Side chains at the interface of a minibinder and Roundabout homolog 3

A tryptophan lies on a strand of the target, a fibronectin type-III domain of human Roundabout homolog 3, with leucines nearby and a loop rich in glycine and valine to one side. A 79-residue helical minibinder was modelled against this surface. The effects on binding described here may be reasonable, but they and the structures were computed, not measured.

Target sequence: PPQGVAVALGGDGNSSITVSWEPPLPSQQNGVITEYQIWCLGNESRFHLNRSAAGWARSAMLRGLVPGLLYRTLVAAATSAGVGVPSAPVLVQLPSPPD

Starting binder sequence: SIMRDDYTQAELDQLFGRYYRVVGRKRGVSAAEARRNARAMIAAMRQYSPSEQRVILQGMIRVKGITLDEVEAEEDGND

Predicted structure:
């Protein structure tokens, strides 16, 4: 799985995040990484998001998250053998909108 | 086709297995390696609800060259 997965709030402060990662350990790579998949899992299925990134990428911004929700974020690398086991989920709490 | 929102855990395990068999057939990955990859993924998915697992699988299928129709049509593995 990808290493060092970290999440930061996006520039708008309450509806986006920036996810960063490093490639899987060399002993765990099953070939050239062609892309990454990123998921943000909310508390209901209608809030889940998924995005892809290029194999050379080490970060991605995800937009359209719901302010106030708690998301679990995971990243997986894809090779010719398919998508590998995702990283352990990283929790991020989006701030609620100001009153 | 449209991914269902009511898969059982057993159906999800089968779909993950089918995913890796389709990938293996298309990319030249051995059946043994495909089974190992499927087992590892299925084990990792136990921490997620069926609804979450469906969304993870949808993202996996969006990877270039694989379709939901292919995964659903694949026969289940015997081992």
């Amino acid at each position: 799985p990808p290493q060092g997965v970290a999440v930061a709030l996006g520039g708008d402060g309450n509806s986006s995040i920036t996810v960063s990662w490093e490639p899987p350990l060399p002993s765990q790579q099953n070939g050239v990484i062609t892309e990454y998949q990123i998921w943000c899992l909310g508390n209901e299925s209608r809030f889940h998001l998924n995005r892809s990134a290029a194999g050379w990428a080490r970060s991605a911004m995800l937009r359209g998250l719901v302010p106030g929700l708690l998301y679990r974020t995971l990243v997986a690398a894809a090779t010719s053998a398919g998508v590998g086991v995702p990283s352990a989920p990283v929790l991020v709490q989006l701030p609620s909108p100001p009153d | 086709s449209i991914m269902r929102d009511d898969y059982t855990q057993a159906e999800l395990d089968q779909l993950f297995g089918r995913y890796y068999r389709v990938v293996g057939r298309k990319r030249g990955v051995s059946a043994a390696e495909a089974r190992r990859n499927a087992r590892a993924m299925i084990a990792a998915m136990r921490q997620y609800s069926p609804s979450e697992q469906r969304v993870i699988l949808q993202g996996m299928i969006r990877v270039k060259g694989i379709t939901l129709d292919e995964v659903e049509a694949e026969e289940d593995g015997n081992d």

At the start, the binder's first helix lay along the target loop from S80 to V83, and its second helix covered the continuation from G84 to P86. Binder Y48 rested on target L41, R72 and L74, while the third helix crossed the strands around the tryptophan, W39. Each trial mutated the best binder so far, called the incumbent, and was compared with it.

Trial 1 changed R to T at position 27, in the first helix, where the arginine lay against target S80 and hydrogen bonded to its backbone. Predicted binding was about the same, and the incumbent stayed. Threonine made the same contacts, suggesting that they needed neither a long side chain nor a positive charge.

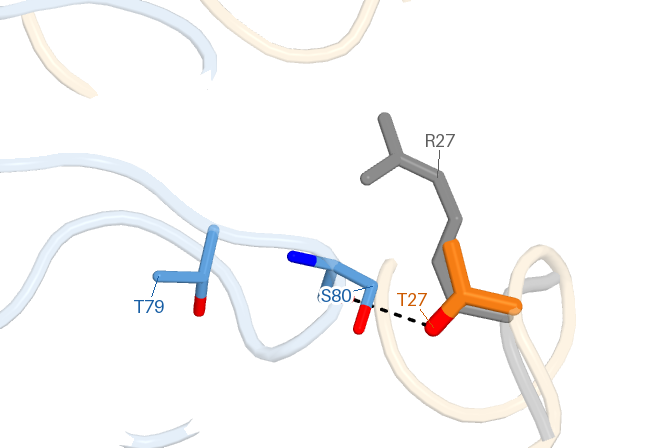
R to T at binder position 27, with the old side chain in gray, the new one in orange, and target T79 and S80 in blue. In every panel, a dashed line is a polar contact in that particular model; the description keeps to bonds found in a majority of the models.

Trial 2 made the mutation R to S at position 54, in the third helix, where the arginine only grazed target S45. It was predicted to be harmless but brought no gain, so it was not kept. Serine had no lasting contact with the target, and there had probably been little to lose.

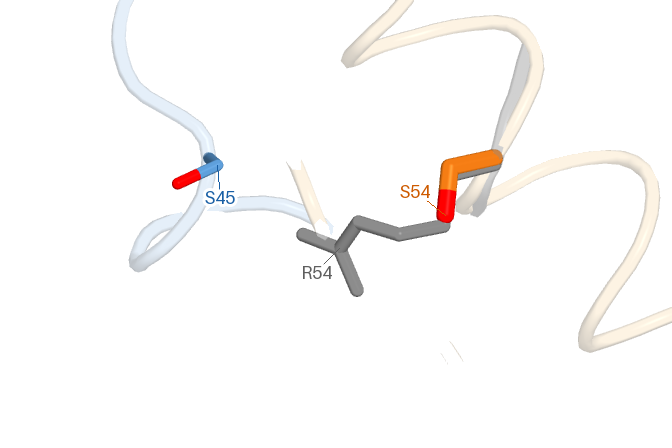
R to S at binder position 54, shown with target S45.

In trial 3, the mutation was R to Q at position 62. This third-helix arginine hydrogen bonded to target N50, including its backbone. The variant came out level in the prediction and was set aside. Glutamine merely brushed target Q37 and N50, so the lost bonds apparently added little, perhaps because water could replace them.

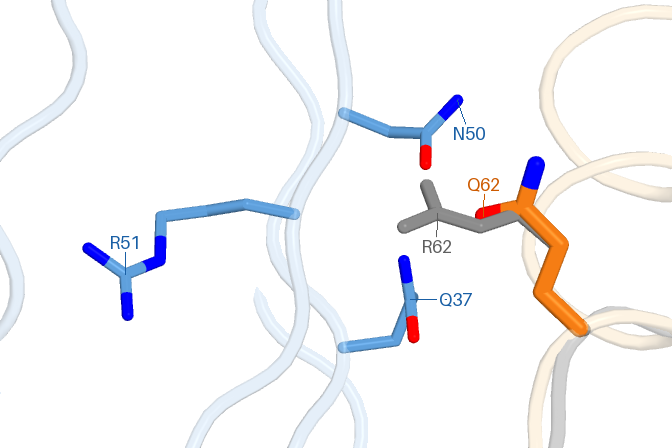
R to Q at binder position 62, with target Q37, N50 and R51.

Trial 4 changed V to I at position 23, where the first helix rested on target A81 and G82. Predicted binding hardly moved, and valine remained. Isoleucine sat on the same residues, its extra carbon seemingly accommodated without finding anything more to cover.

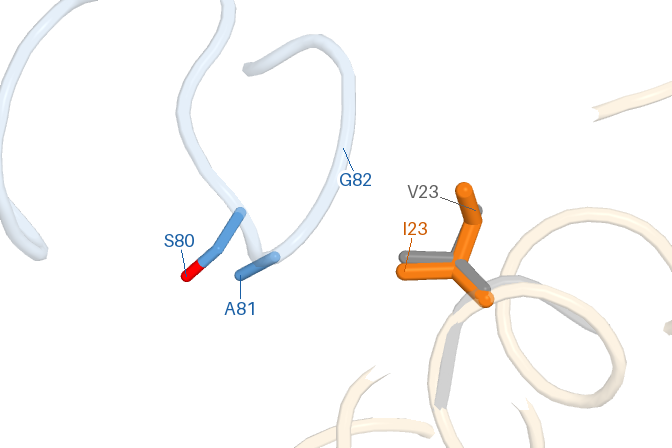
V to I at binder position 23, with target S80, A81 and G82.

Trial 5 combined R to N at position 27 with V to Q at position 63. The arginine had touched target S80 and bonded to its backbone, while the third-helix valine had touched target E35, Q37 and V83. The pair was predicted to be harmless, without displacing the incumbent. Asparagine preserved the arginine's contacts. Glutamine stayed on target Q37 and exchanged the others for a hydrogen bond to N50, possibly an even trade.

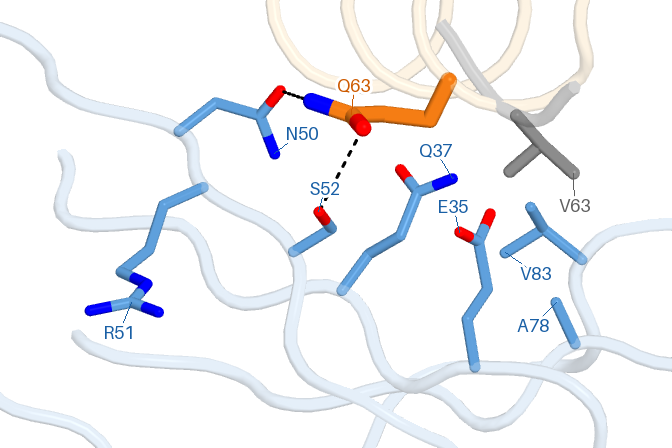
V to Q at binder position 63, with target residues including E35, Q37, N50 and V83.

Trial 6 changed K to M at position 64, a third-helix lysine that scarcely reached target E35. Predicted binding was stronger, and this variant became the incumbent. Methionine settled against target G82. Glycine leaves the backbone of a loop exposed, and a flexible, uncharged side chain probably covered that surface more readily than a lysine whose tip prefers water.

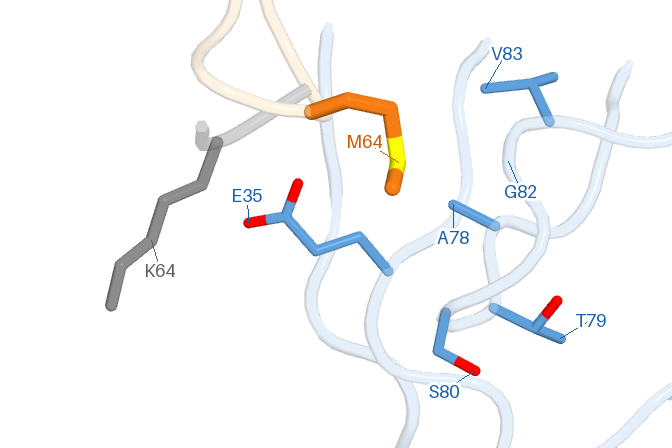
K to M at binder position 64, with target residues including E35, S80, G82 and V83.

Trial 7 paired I to V at position 56 with V to R at position 63, both in the third helix. The isoleucine had lain on target W39 and L74, and the valine on target E35 and Q37. The variant came out behind in the prediction and was dropped. Binder V56 reached W39 but not L74, while R63 touched target Q37 and hydrogen bonded to N50. Despite some new packing elsewhere, binder V55 lost its backbone hydrogen bond to target W39, and binder R62 its bond to target N50. Thinner hydrophobic cover or competition between the arginines could have been responsible.

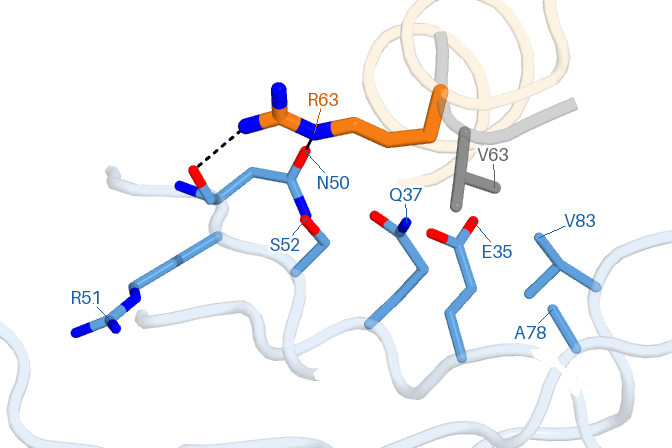
V to R at binder position 63, with target residues including E35, Q37 and N50.

Trial 8 changed E to Y at position 52, where the third-helix glutamate touched target L41 and formed a salt bridge with R72. Predicted binding was essentially unchanged, so glutamate stayed. Tyrosine lay against target L41, E44, S45 and R72 and hydrogen bonded to the backbone from G42 to E44. This broader contact may only have repaid the loss of the salt bridge.

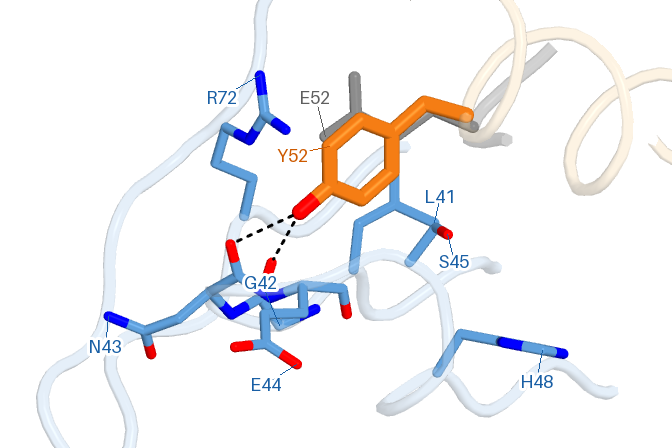
E to Y at binder position 52, with target residues including L41, G42, N43, E44, S45 and R72.

Trial 9 made two mutations in the third helix, S to Q at position 51 and M to K at position 60. The serine had hydrogen bonded to target H48, and the methionine had spanned target W39 and V83. Predicted binding was far weaker, and neither was kept. Glutamine only skimmed target S45, while lysine retained the methionine's partners and bonded to the V83 backbone. Burying a charge between hydrophobic residues was a plausible cause, although its effect could not be separated from the loss of the serine.

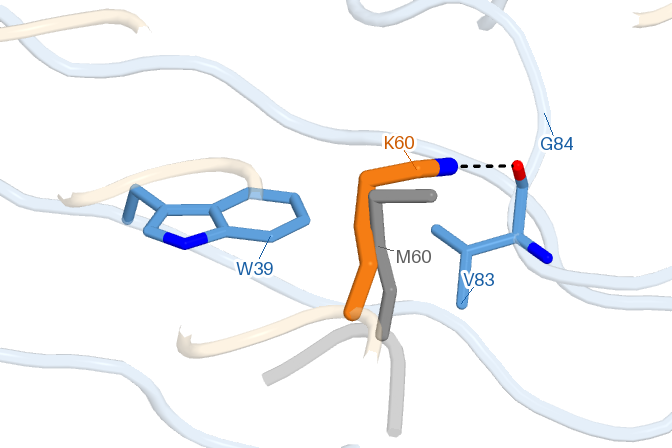
M to K at binder position 60, with target W39, V83 and G84.

In trial 10, the mutation was V to F at position 55. This third-helix valine touched target H48 and made a backbone hydrogen bond to target W39. The variant came out ahead in the prediction, so F55 joined M64 in the incumbent. Phenylalanine spread across target W39, L41, H48, L49 and N50. Its ring probably filled a patch too broad for valine, outweighing the loss of the hydrogen bond.

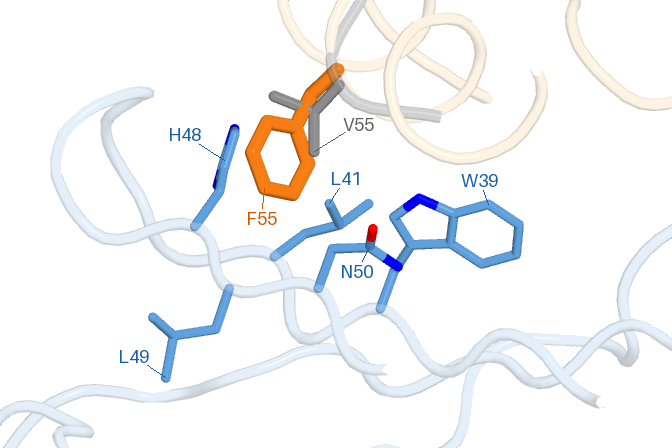
V to F at binder position 55, with target W39, L41, H48, L49 and N50.

Trial 11 changed M to K at position 41, where the second helix leaned on target G84 and P86. The mutation was predicted to be harmful, and methionine was retained. Lysine still touched P86 but met G84 through a hydrogen bond to its backbone. That bond presumably failed to cover the cost of drawing a charge out of water onto a largely nonpolar stretch.

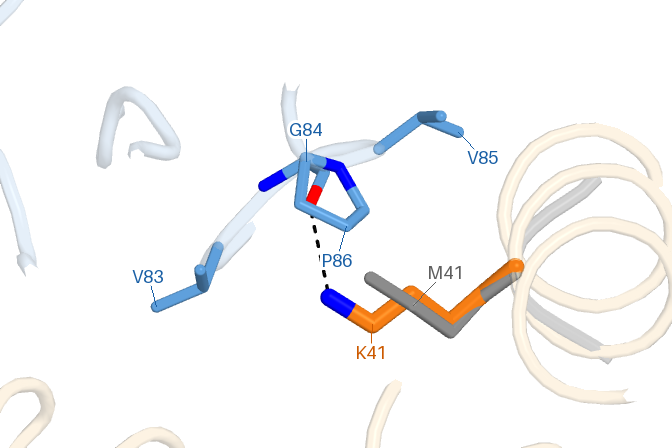
M to K at binder position 41, with target V83, G84, V85 and P86.

Trial 12 combined V to Y at position 23 with F to H at position 55. The valine had touched target A81, and the phenylalanine had covered target W39, L41 and H48 through N50. The pair came out far behind in the prediction and was discarded. Tyrosine lay along target S80 to G82 and bonded to the T79 backbone. Histidine made a backbone hydrogen bond to target W39 but rested only on H48. Uncovering the hydrophobic patch was a likely cost, though the bulky tyrosine may also have disturbed the fit against the loop.

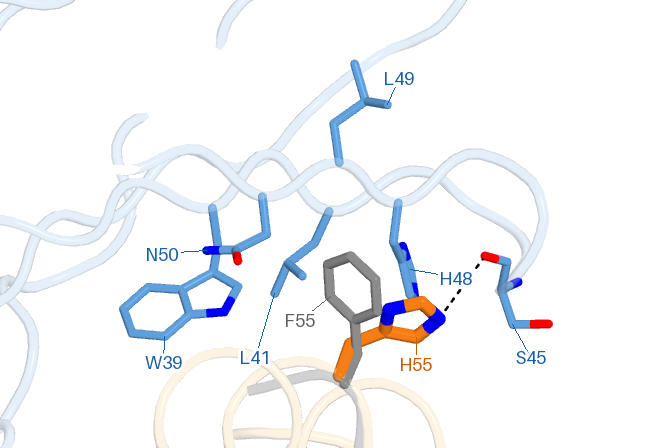
F to H at binder position 55, with target residues including W39, L41, H48, L49 and N50.

Trial 13 joined A to Y at position 40, in the second helix, with M to I at position 60. The alanine had just reached target V85, and the methionine had lain on target W39 and V83. Together the mutations were expected to hurt, and the incumbent stood. Both new residues kept the old partners, so these contacts did not explain the result. Elsewhere, some loop contacts formed while binder M41 left target G84, hinting at a shift that either mutation could have caused.

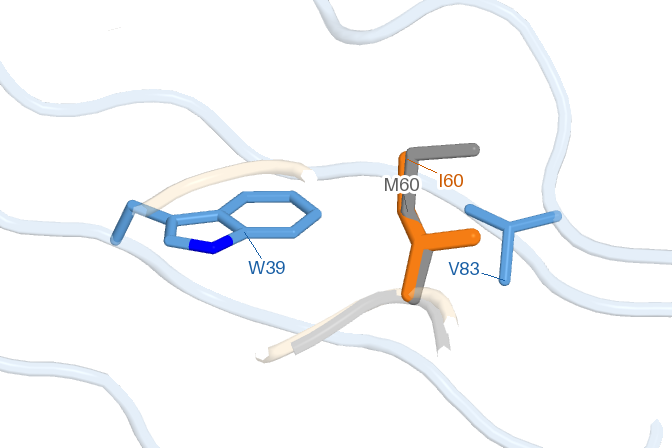
M to I at binder position 60, with target W39 and V83.

Trial 14 changed E to L at position 33, a second-helix glutamate in glancing contact with target N30 and A81. The prediction showed no real difference, and the mutation was left out. Leucine was equally peripheral, although binder N37 gained a hydrogen bond to target N30. The position probably lay too near the rim for this change in chemistry to matter.

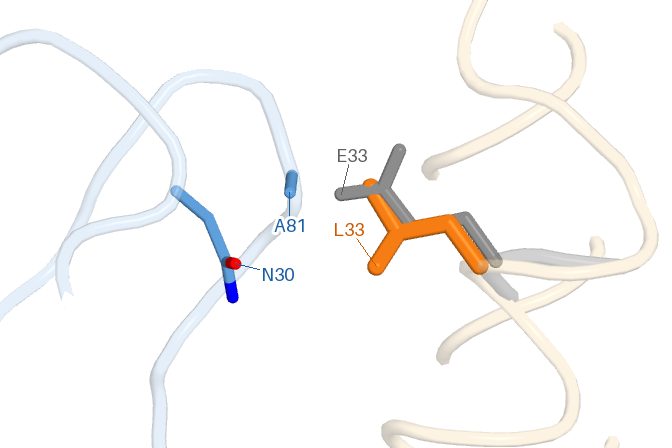
E to L at binder position 33, with target N30 and A81.

Trial 15 made the mutation V to A at position 63, where valine touched target E35 and Q37. It was predicted to be harmless, with no advantage, so valine stayed. Alanine kept only Q37, and binder Y19 lost its contact with target G82. The valine's extra bulk apparently contributed little beside these polar strand residues.

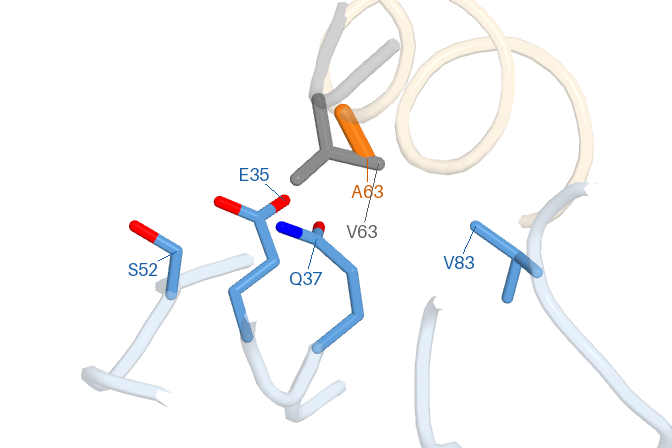
V to A at binder position 63, with target E35, Q37, S52 and V83.

Trial 16 paired R to N at position 27 with E to L at position 72. In this incumbent the arginine simply rested on target S80, and the glutamate, in the fourth helix, had no persistent target contact. Predicted binding was stronger, and both mutations were carried forward. Asparagine touched S80 and hydrogen bonded to its backbone, binder M64 also reached S80, and leucine stayed off the interface. A closer fit at the loop was possible, but so was an indirect effect of the leucine. Neither was tested alone, and binder N27 had brought no gain in its earlier pairing.

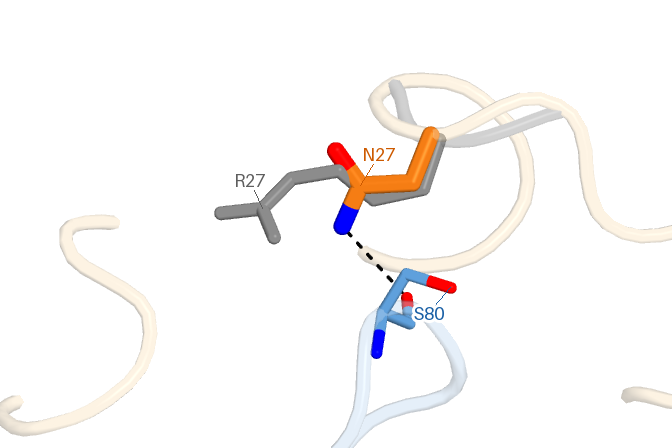
R to N at binder position 27, with target S80.

Trial 17 changed Y to W at position 19. This first-helix tyrosine lay on target G82 and hydrogen bonded to the backbone of V83. The mutation was expected to hurt greatly and was rejected. Tryptophan touched both residues but lacked the hydrogen bond. Other contacts rearranged, with binder M41 leaving target G84 and binder Y48 leaving target L74. The larger ring, without a hydroxyl, probably both removed an anchor and nudged the binder out of place.

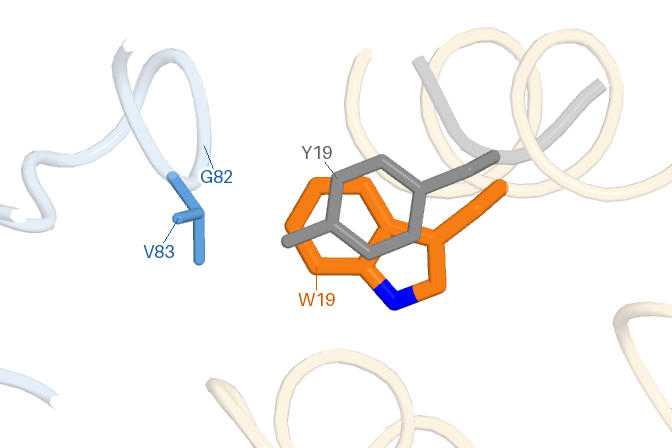
Y to W at binder position 19, with target G82 and V83.

The best design overall was the incumbent from trial 16, carrying N27, F55, M64 and L72. Its predicted binding was far stronger than that of the start, and its interface was modelled with confidence.

Final binder sequence: SIMRDDYTQAELDQLFGRYYRVVGRKNGVSAAEARRNARAMIAAMRQYSPSEQRFILQGMIRVMGITLDEVLAEEDGND

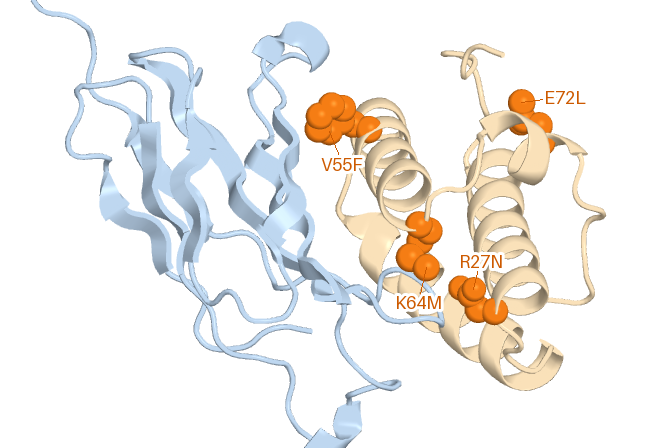
The whole final complex, with the target in pale blue, the binder in pale orange and the side chains that differ from the start as orange spheres.

On the target's strands, the predictions favored hydrophobic cover around W39 and L41. The clearest case was a large aromatic side chain, phenylalanine, at binder position 55. Binder I56 and M60 completed the cover of target W39, though the evidence for keeping them came only from paired mutations.

Along the target loop from S80 to P86, the predictions favored methionine over lysine at binder positions 41 and 64, and a tyrosine at position 19 that could hydrogen bond to the backbone. Binder Y20 and N27 also bonded to that backbone, and position 23 accepted either valine or isoleucine. Binder positions 33, 52, 54, 62 and 63 tolerated the single mutations tried, even when a salt bridge or hydrogen bonds were lost. The changes to avoid, as far as the predictions went, were placing a charge against the nonpolar part of the loop, putting tryptophan at binder position 19 and, less certainly, using smaller or more polar side chains over target W39.